# Designing a minibinder for a Deinococcus DUF6916 domain-containing protein

Target sequence: MSEQPDWTTLAWWTPRVDQVFRLTATDAAPPAAGLELRLAEASGTPDQPRPFRLLFVAAPGLFLPQSIYRLYSADSESEAMDIFLVPLQPDSAGTKFEAIFN

Starting binder: SLWAYRRLAEALRAERAAEAREIAREIIRRLLEEMERRGLTDDDPDIRYNRGNLRGFLETVERASDEELMLRAEGYVAFLRHVVRRFLARQ

Predicted structure:
Amino acid sequence: MSEQPDWTTLAWWTPRVDQVFRLTATDAAPPAAGLELRLAEASGTPDQPRPFRLLFVAAPGLFLPQSIYRLYSADSESEAMDIFLVPLQPDSAGTKFEAIFN
Amino acid sequence: SLWAYRRLAEALRAERAAEAREIAREIIRRLLEEMERRGLTDDDPDIRYNRGNLRGFLETVERASDEELMLRAEGYVAFLRHVVRRFLARQ
Repeated sequence: MSEQPDWTTLAWWTPRVDQVFRLTATDAAPPAAGLELRLAEASGTPDQPRPFRLLFVAAPGLFLPQSIYRLYSADSESEAMDIFLVPLQPDSAGTKFEAIFN
Repeated sequence: SLWAYRRLAEALRAERAAEAREIAREIIRRLLEEMERRGLTDDDPDIRYNRGNLRGFLETVERASDEELMLRAEGYVAFLRHVVRRFLARQ
């Protein structure tokens, strides 16, 4: 009947707020392997698939440079999502990261 | 192309913001055009995400302050290189 939303739409992320996503290394960021991020917020216009914003939270003291990271959701380990993550504050933002979907 | 990334990185290191914006705009437009030419369209979620972000970067290049642009410079170059490596380099 209806097609399921995919990870490029807000509707895919909204029910996954508070879930943990695993990061694995990419060619650009090998030290990220085995790290976890929790999806703290997914915000956008409810009736529109894009644009929207994600806020991820990591363990205290974790610092990741702005780059592309490969994420896997707990409920779909076969679907790799290569997402550009931006740290929000230089010193304290090492525990928070933003992803923008346009 | 690889040489275009070098010119962008050089302009950013020299803090020549107007030149950097022009180069970035040119690179992004070329990337979007080349992806279209190769049939890399929004049907695929990975391609859709990256093309959407390229369009968002274009808007950011227009609106970000010089200071914000310089602060995010390495990330912008990294993302552009990522798009080339993932979708346009020899597979």

All structures and outcomes here are computed predictions, and none has been tested by experiment.

## Binder positions 72, 49 and 82

Step 1. With R to Q at position 72, would the binder hold the target more weakly or more strongly than the starting design, our initial template?

Result: More weakly, the prediction says. Binder R72, on helix 4, only grazes target Q66 and V86, yet the glutamine variant has no reliable placement on the target. Such light contact does not explain the loss.

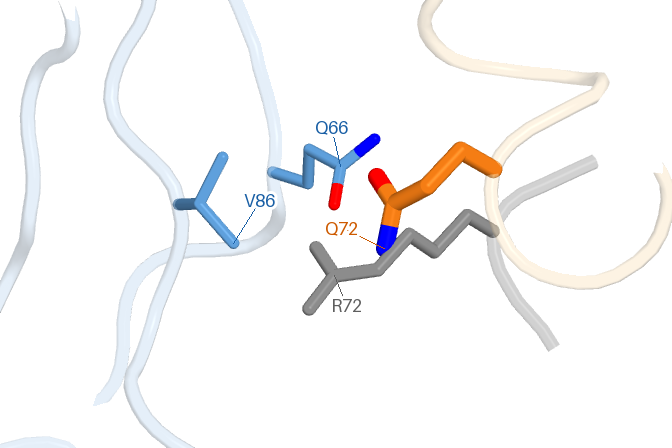
R to Q at position 72 near target Q66 and V86, with the old side chain gray, the new one orange and target residues blue. In every panel, a dashed line is a polar contact in that particular model; only those that persist from model to model count as bonds in the text.

Step 2. Does Y to N at position 49 make the binder less sticky?

Result: Yes, it is predicted to be far less sticky. Binder Y49, on helix 3, rests against target W7, I83 and F101 and hydrogen-bonds to the backbone of target F84. Asparagine gives no dependable complex, probably because it is too short and polar for this hydrophobic patch.

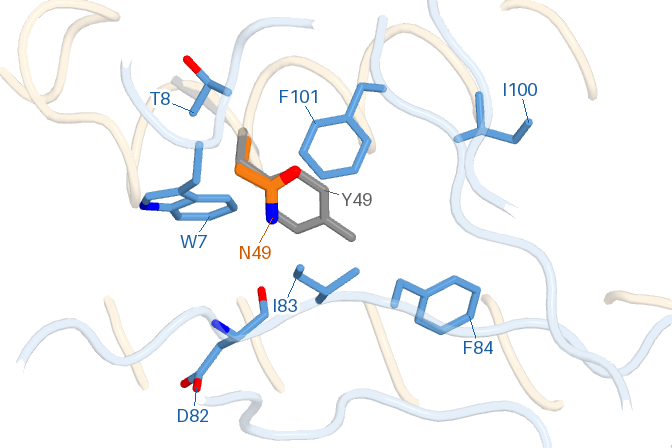
Y to N at position 49, overlaid on the template's pose, with target W7, I83, F84 and F101.

Step 3. With Y to M at position 49, is binding tightened or loosened?

Result: Greatly loosened, as modelled, and the binder's placement is again uncertain. Methionine is hydrophobic but lacks tyrosine's ring and hydroxyl, suggesting that greasiness alone is not enough here.

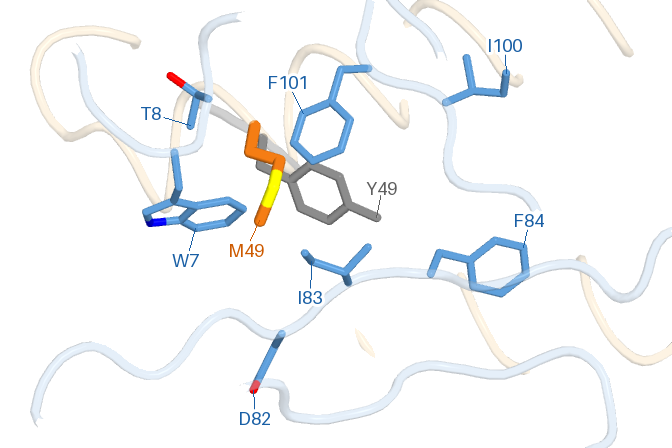
Y to M at position 49, overlaid on the template's pose, with target W7, I83, F84 and F101.

Step 4. Could H to K at position 82 boost binding?

Result: No, expected binding falls sharply. Binder H82, on helix 4, lies against target I68 and D82. Lysine might pair with that aspartate, but no convincing complex emerges. A flexible, charged chain may cover the isoleucine less well than a flat ring.

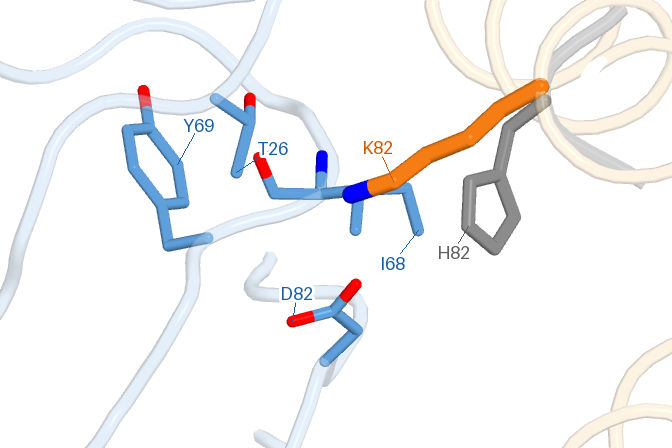
H to K at position 82, overlaid on the template's pose, with target T26, I68, Y69 and D82.

Step 5. Is the variant with R to W at position 72 predicted to bind more strongly?

Result: No, it appears to bind far more weakly. Replacing arginine's light touch on target Q66 and V86 with a bulky ring leaves the binding arrangement unresolved. As with glutamine, the lost length or charge could matter.

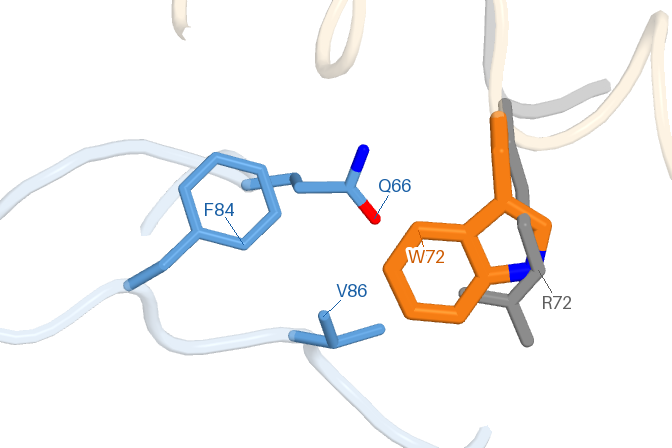
R to W at position 72, overlaid on the template's pose, with target Q66, F84 and V86.

Step 6. Would H to R at position 82 weaken or strengthen binding?

Result: It weakens predicted binding greatly. Like lysine, arginine replaces the ring against target I68 and D82 and yields no trustworthy pose. Binder R86 already forms a salt bridge with target D82 and sits near target R70, so another positive charge may be unwelcome.

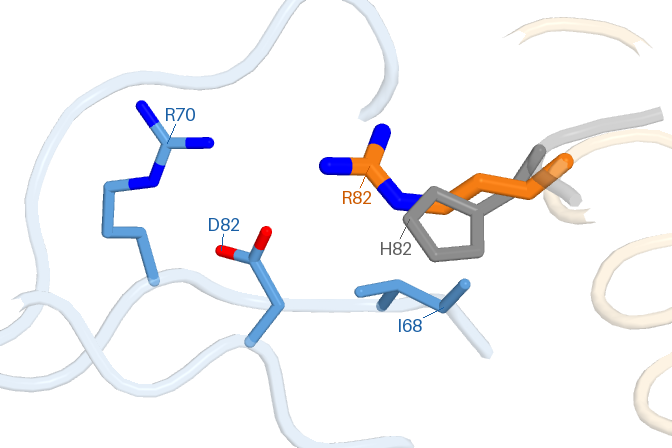
H to R at position 82, with target I68, R70 and D82.

## Contacts near target N102, Q66 and D6

Step 7. Does G to K at position 52 make the binder less sticky?

Result: Yes, much less sticky in the prediction. Binder G52, on helix 3, just brushes target N102, and the lysine variant cannot be placed with confidence. There may be too little room for a long side chain.

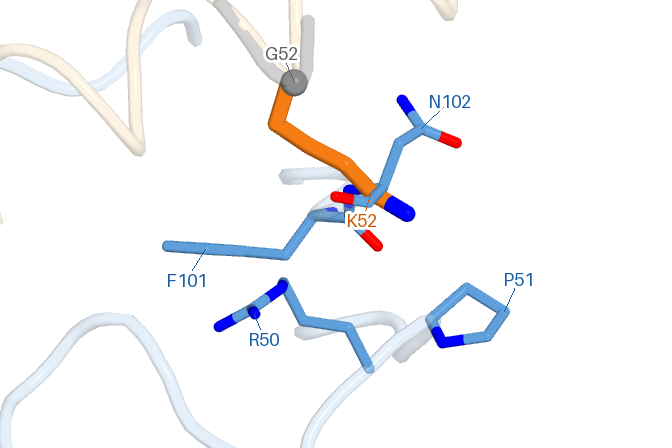
G to K at position 52, overlaid on the template's pose, with target R50, P51, F101 and N102.

Step 8. With G to S at position 52, is binding tightened or loosened?

Result: Seemingly neither, as predicted binding is about level. Serine hydrogen-bonds to the backbone of target N102, binder N53 gains a hydrogen bond to the same residue, and binder R48 no longer sits close to the like charge of target R50. A small side chain apparently fits, but these changes bring no clear gain, so the template keeps glycine.

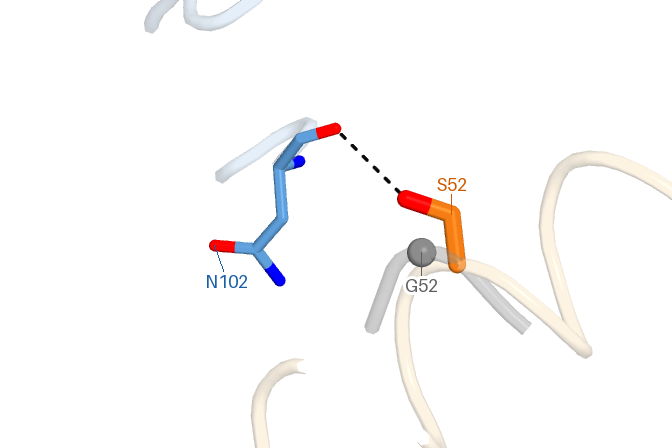
G to S at position 52, with target N102.

Step 9. Could R to V at position 72 boost binding?

Result: No, computed binding drops steeply, with no reliable complex. Short, branched valine joins two quite different replacements in faring worse than arginine. Its faint contacts with target Q66 and V86 still leave the reason unclear.

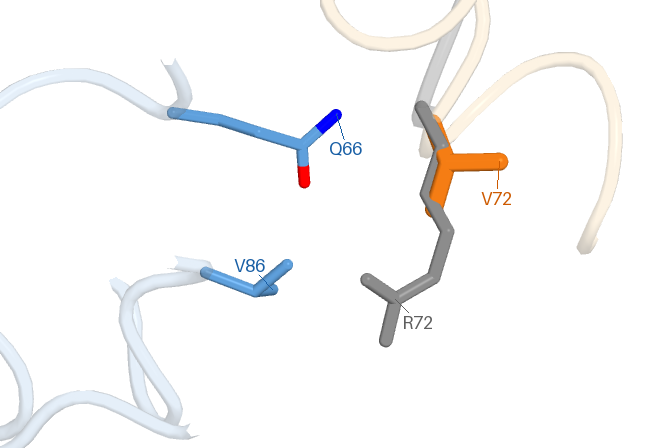
R to V at position 72, overlaid on the template's pose, with target Q66 and V86.

Step 10. Is the variant with R to D at position 48 predicted to bind more strongly?

Result: No, it appears far weaker and finds no dependable pose. Binder R48, on helix 3, forms a salt bridge with target D6, hydrogen-bonds to target T8, and leans on T8 and the like-charged target R50. Aspartate might suit R50, but it probably forfeits the salt bridge and repels D6.

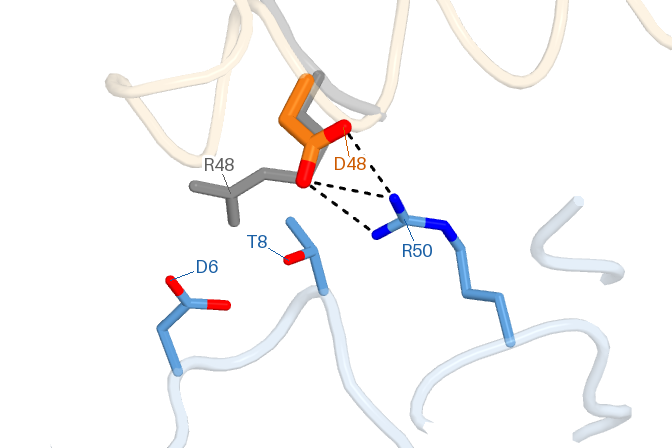
R to D at position 48, with target D6, T8 and R50.

## The surface around target F84

Step 11. Would F to T at position 57 give weaker or stronger binding than the template?

Result: Weaker, by the prediction. Binder F57, on helix 3, sits against target F84, whereas the threonine variant's position on the target is uncertain. A small, partly polar side chain probably cannot replace the contact between two aromatic rings.

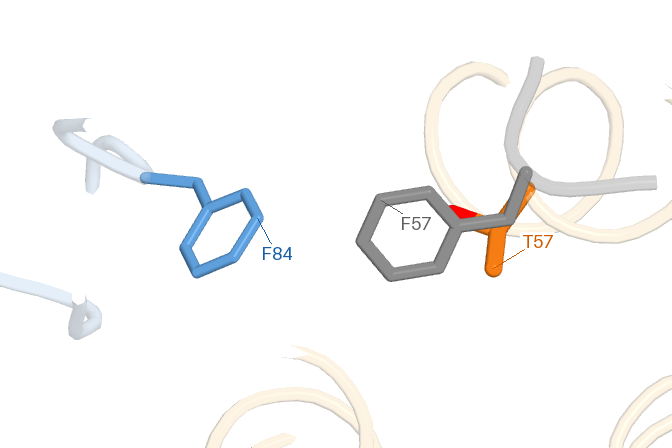
F to T at position 57, with target F84.

Step 12. Does N to M at position 53 make the binder less sticky?

Result: No, it is predicted to become far stickier. Binder N53, on helix 3, only skims target F84, I100, F101 and N102, while methionine settles against F84. Its flexible, nonpolar chain likely covers that ring better than a polar amide can. This variant becomes the template.

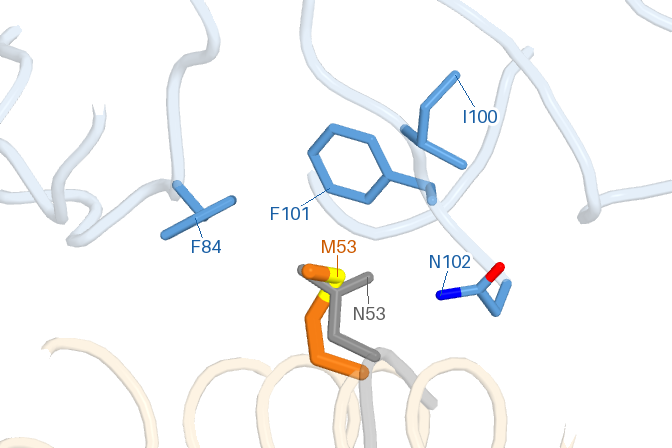
N to M at position 53, with target F84, I100, F101 and N102.

## Around target I68, D82 and I83

Step 13. With L to A at position 2 and H to A at position 82, is binding tightened or loosened?

Result: Much loosened, as modelled. Binder position 2, in a loop, has no lasting target contact before or after. Binder A82 still meets target I68 but loses histidine's contact with target D82.

Elsewhere, binder D46 now touches target D82 and hydrogen-bonds to its backbone, and binder Y49 gains a hydrogen bond to the backbone of target I100. Binder P45 leaves target D6, binder R48 parts from target R50, and binder M53 comes off target F84. The lost packing may outweigh the new bonds, though neither substitution can be blamed alone. Both are discarded.

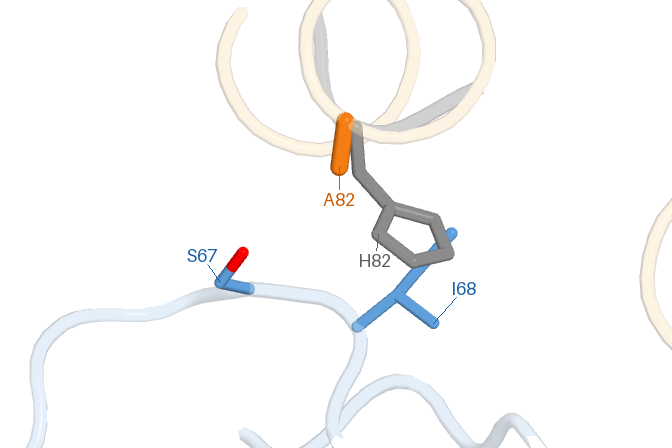
H to A at position 82, with the old binder overlaid on the new pose, beside target S67 and I68.

Step 14. Could Y to W at position 49 boost binding?

Result: No, predicted binding is greatly reduced, with no convincing pose. Tryptophan is aromatic, but it may be too bulky for the patch of target W7, I83 and F101, and it lacks the hydroxyl that likely bonds to the F84 backbone. Together with asparagine and methionine, it suggests a specific need for tyrosine.

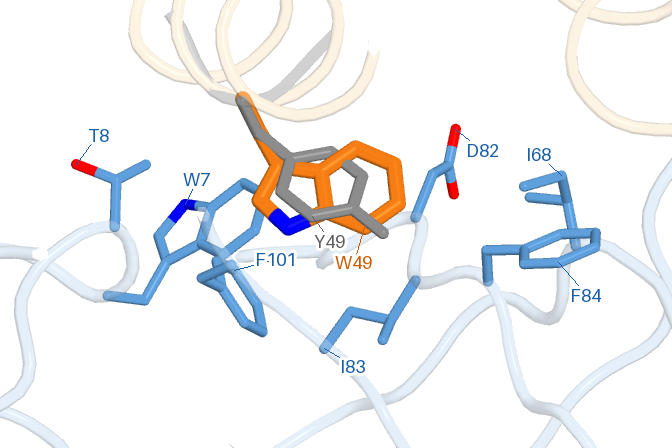
Y to W at position 49, with target W7, I83, F84 and F101.

Step 15. Is the variant with H to Y at position 82 predicted to bind more strongly?

Result: Yes, it appears stronger. Tyrosine keeps histidine's contacts with target I68 and D82, reaches target T26 and adds a hydrogen bond to D82. An uncharged ring with a polar tip seems to suit this mixed surface, which fits the losses with lysine and arginine. Y82 joins M53 in the template.

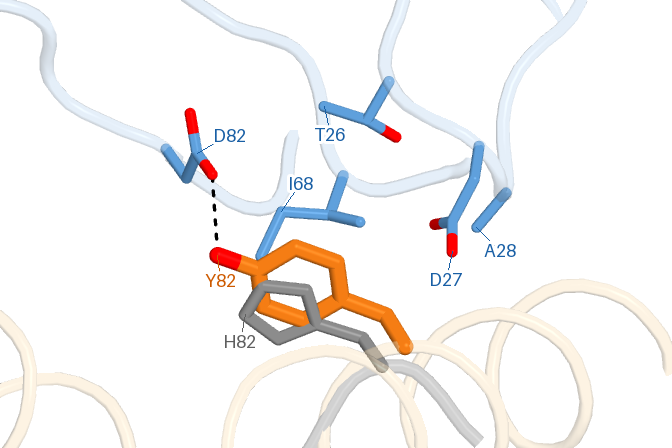
H to Y at position 82, with target T26, D27, A28, I68 and D82.

Step 16. Would E to G at position 15, together with N to A at position 50, weaken or strengthen binding?

Result: The pair strengthens predicted binding, and both are kept. Binder position 15, in a loop, makes no persistent target contact either way. Binder N50, on helix 3, grazes target I68, while alanine has no steady contact. The contacts do not explain the gain. Glycine might ease a turn and alanine favors helices, but neither substitution is tested alone.

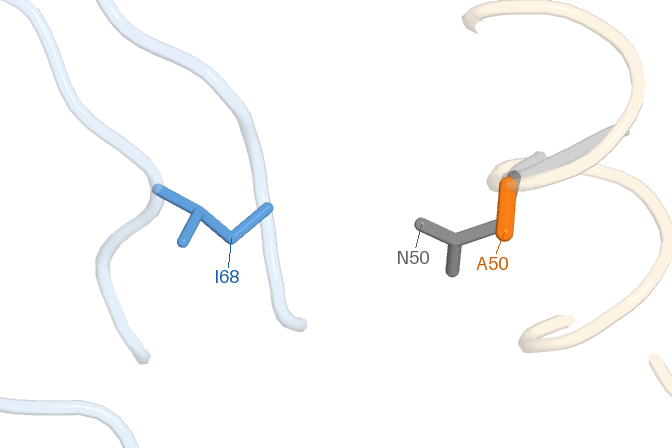
N to A at position 50, with target I68.

## What the predictions favor

The best design carries E to G at position 15, N to A at position 50, N to M at position 53 and H to Y at position 82. It is predicted to bind far better than the starting design, with a confidently modelled interface.

Final binder: SLWAYRRLAEALRAGRAAEAREIAREIIRRLLEEMERRGLTDDDPDIRYARGMLRGFLETVERASDEELMLRAEGYVAFLRYVVRRFLARQ

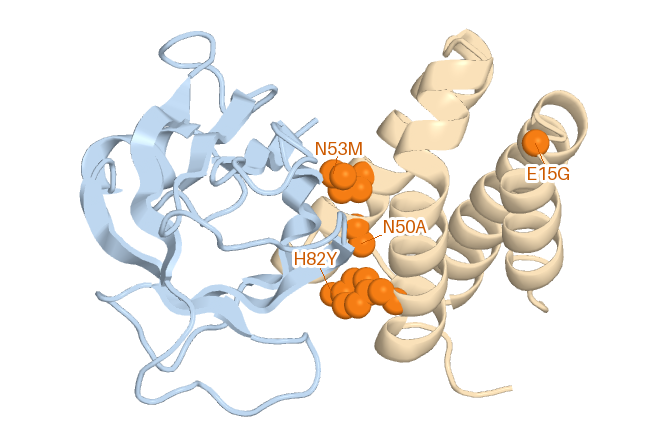
The whole final complex, with the target pale blue, the binder pale orange and side chains that differ from the start as orange spheres.

On helix 3, the predictions favor tyrosine at binder position 49, covering target W7, I83 and F101 while bonding to the F84 backbone. Target F84 is best met by sizeable nonpolar side chains: binder M53 and F57, joined by F79 from helix 4. Binder P45 rests on target D6 and W7, and R48 supplies a positive charge for target D6 and a hydrogen bond to T8. Binder position 52 does best small, and in the final design its glycine backbone hydrogen-bonds to target N102.

On helix 4, they favor tyrosine at binder position 82, spanning target T26, I68 and D82. Binder R85 hydrogen-bonds to target T26 and binder R86 pairs with target D82, though neither is varied here. Arginine is also preferred at binder position 72, despite its slight contact.

The predictions argue against replacing binder Y49 or R72, and against aspartate at binder position 48, a long charged chain at 52, a small polar residue at 57, or lysine or arginine at 82.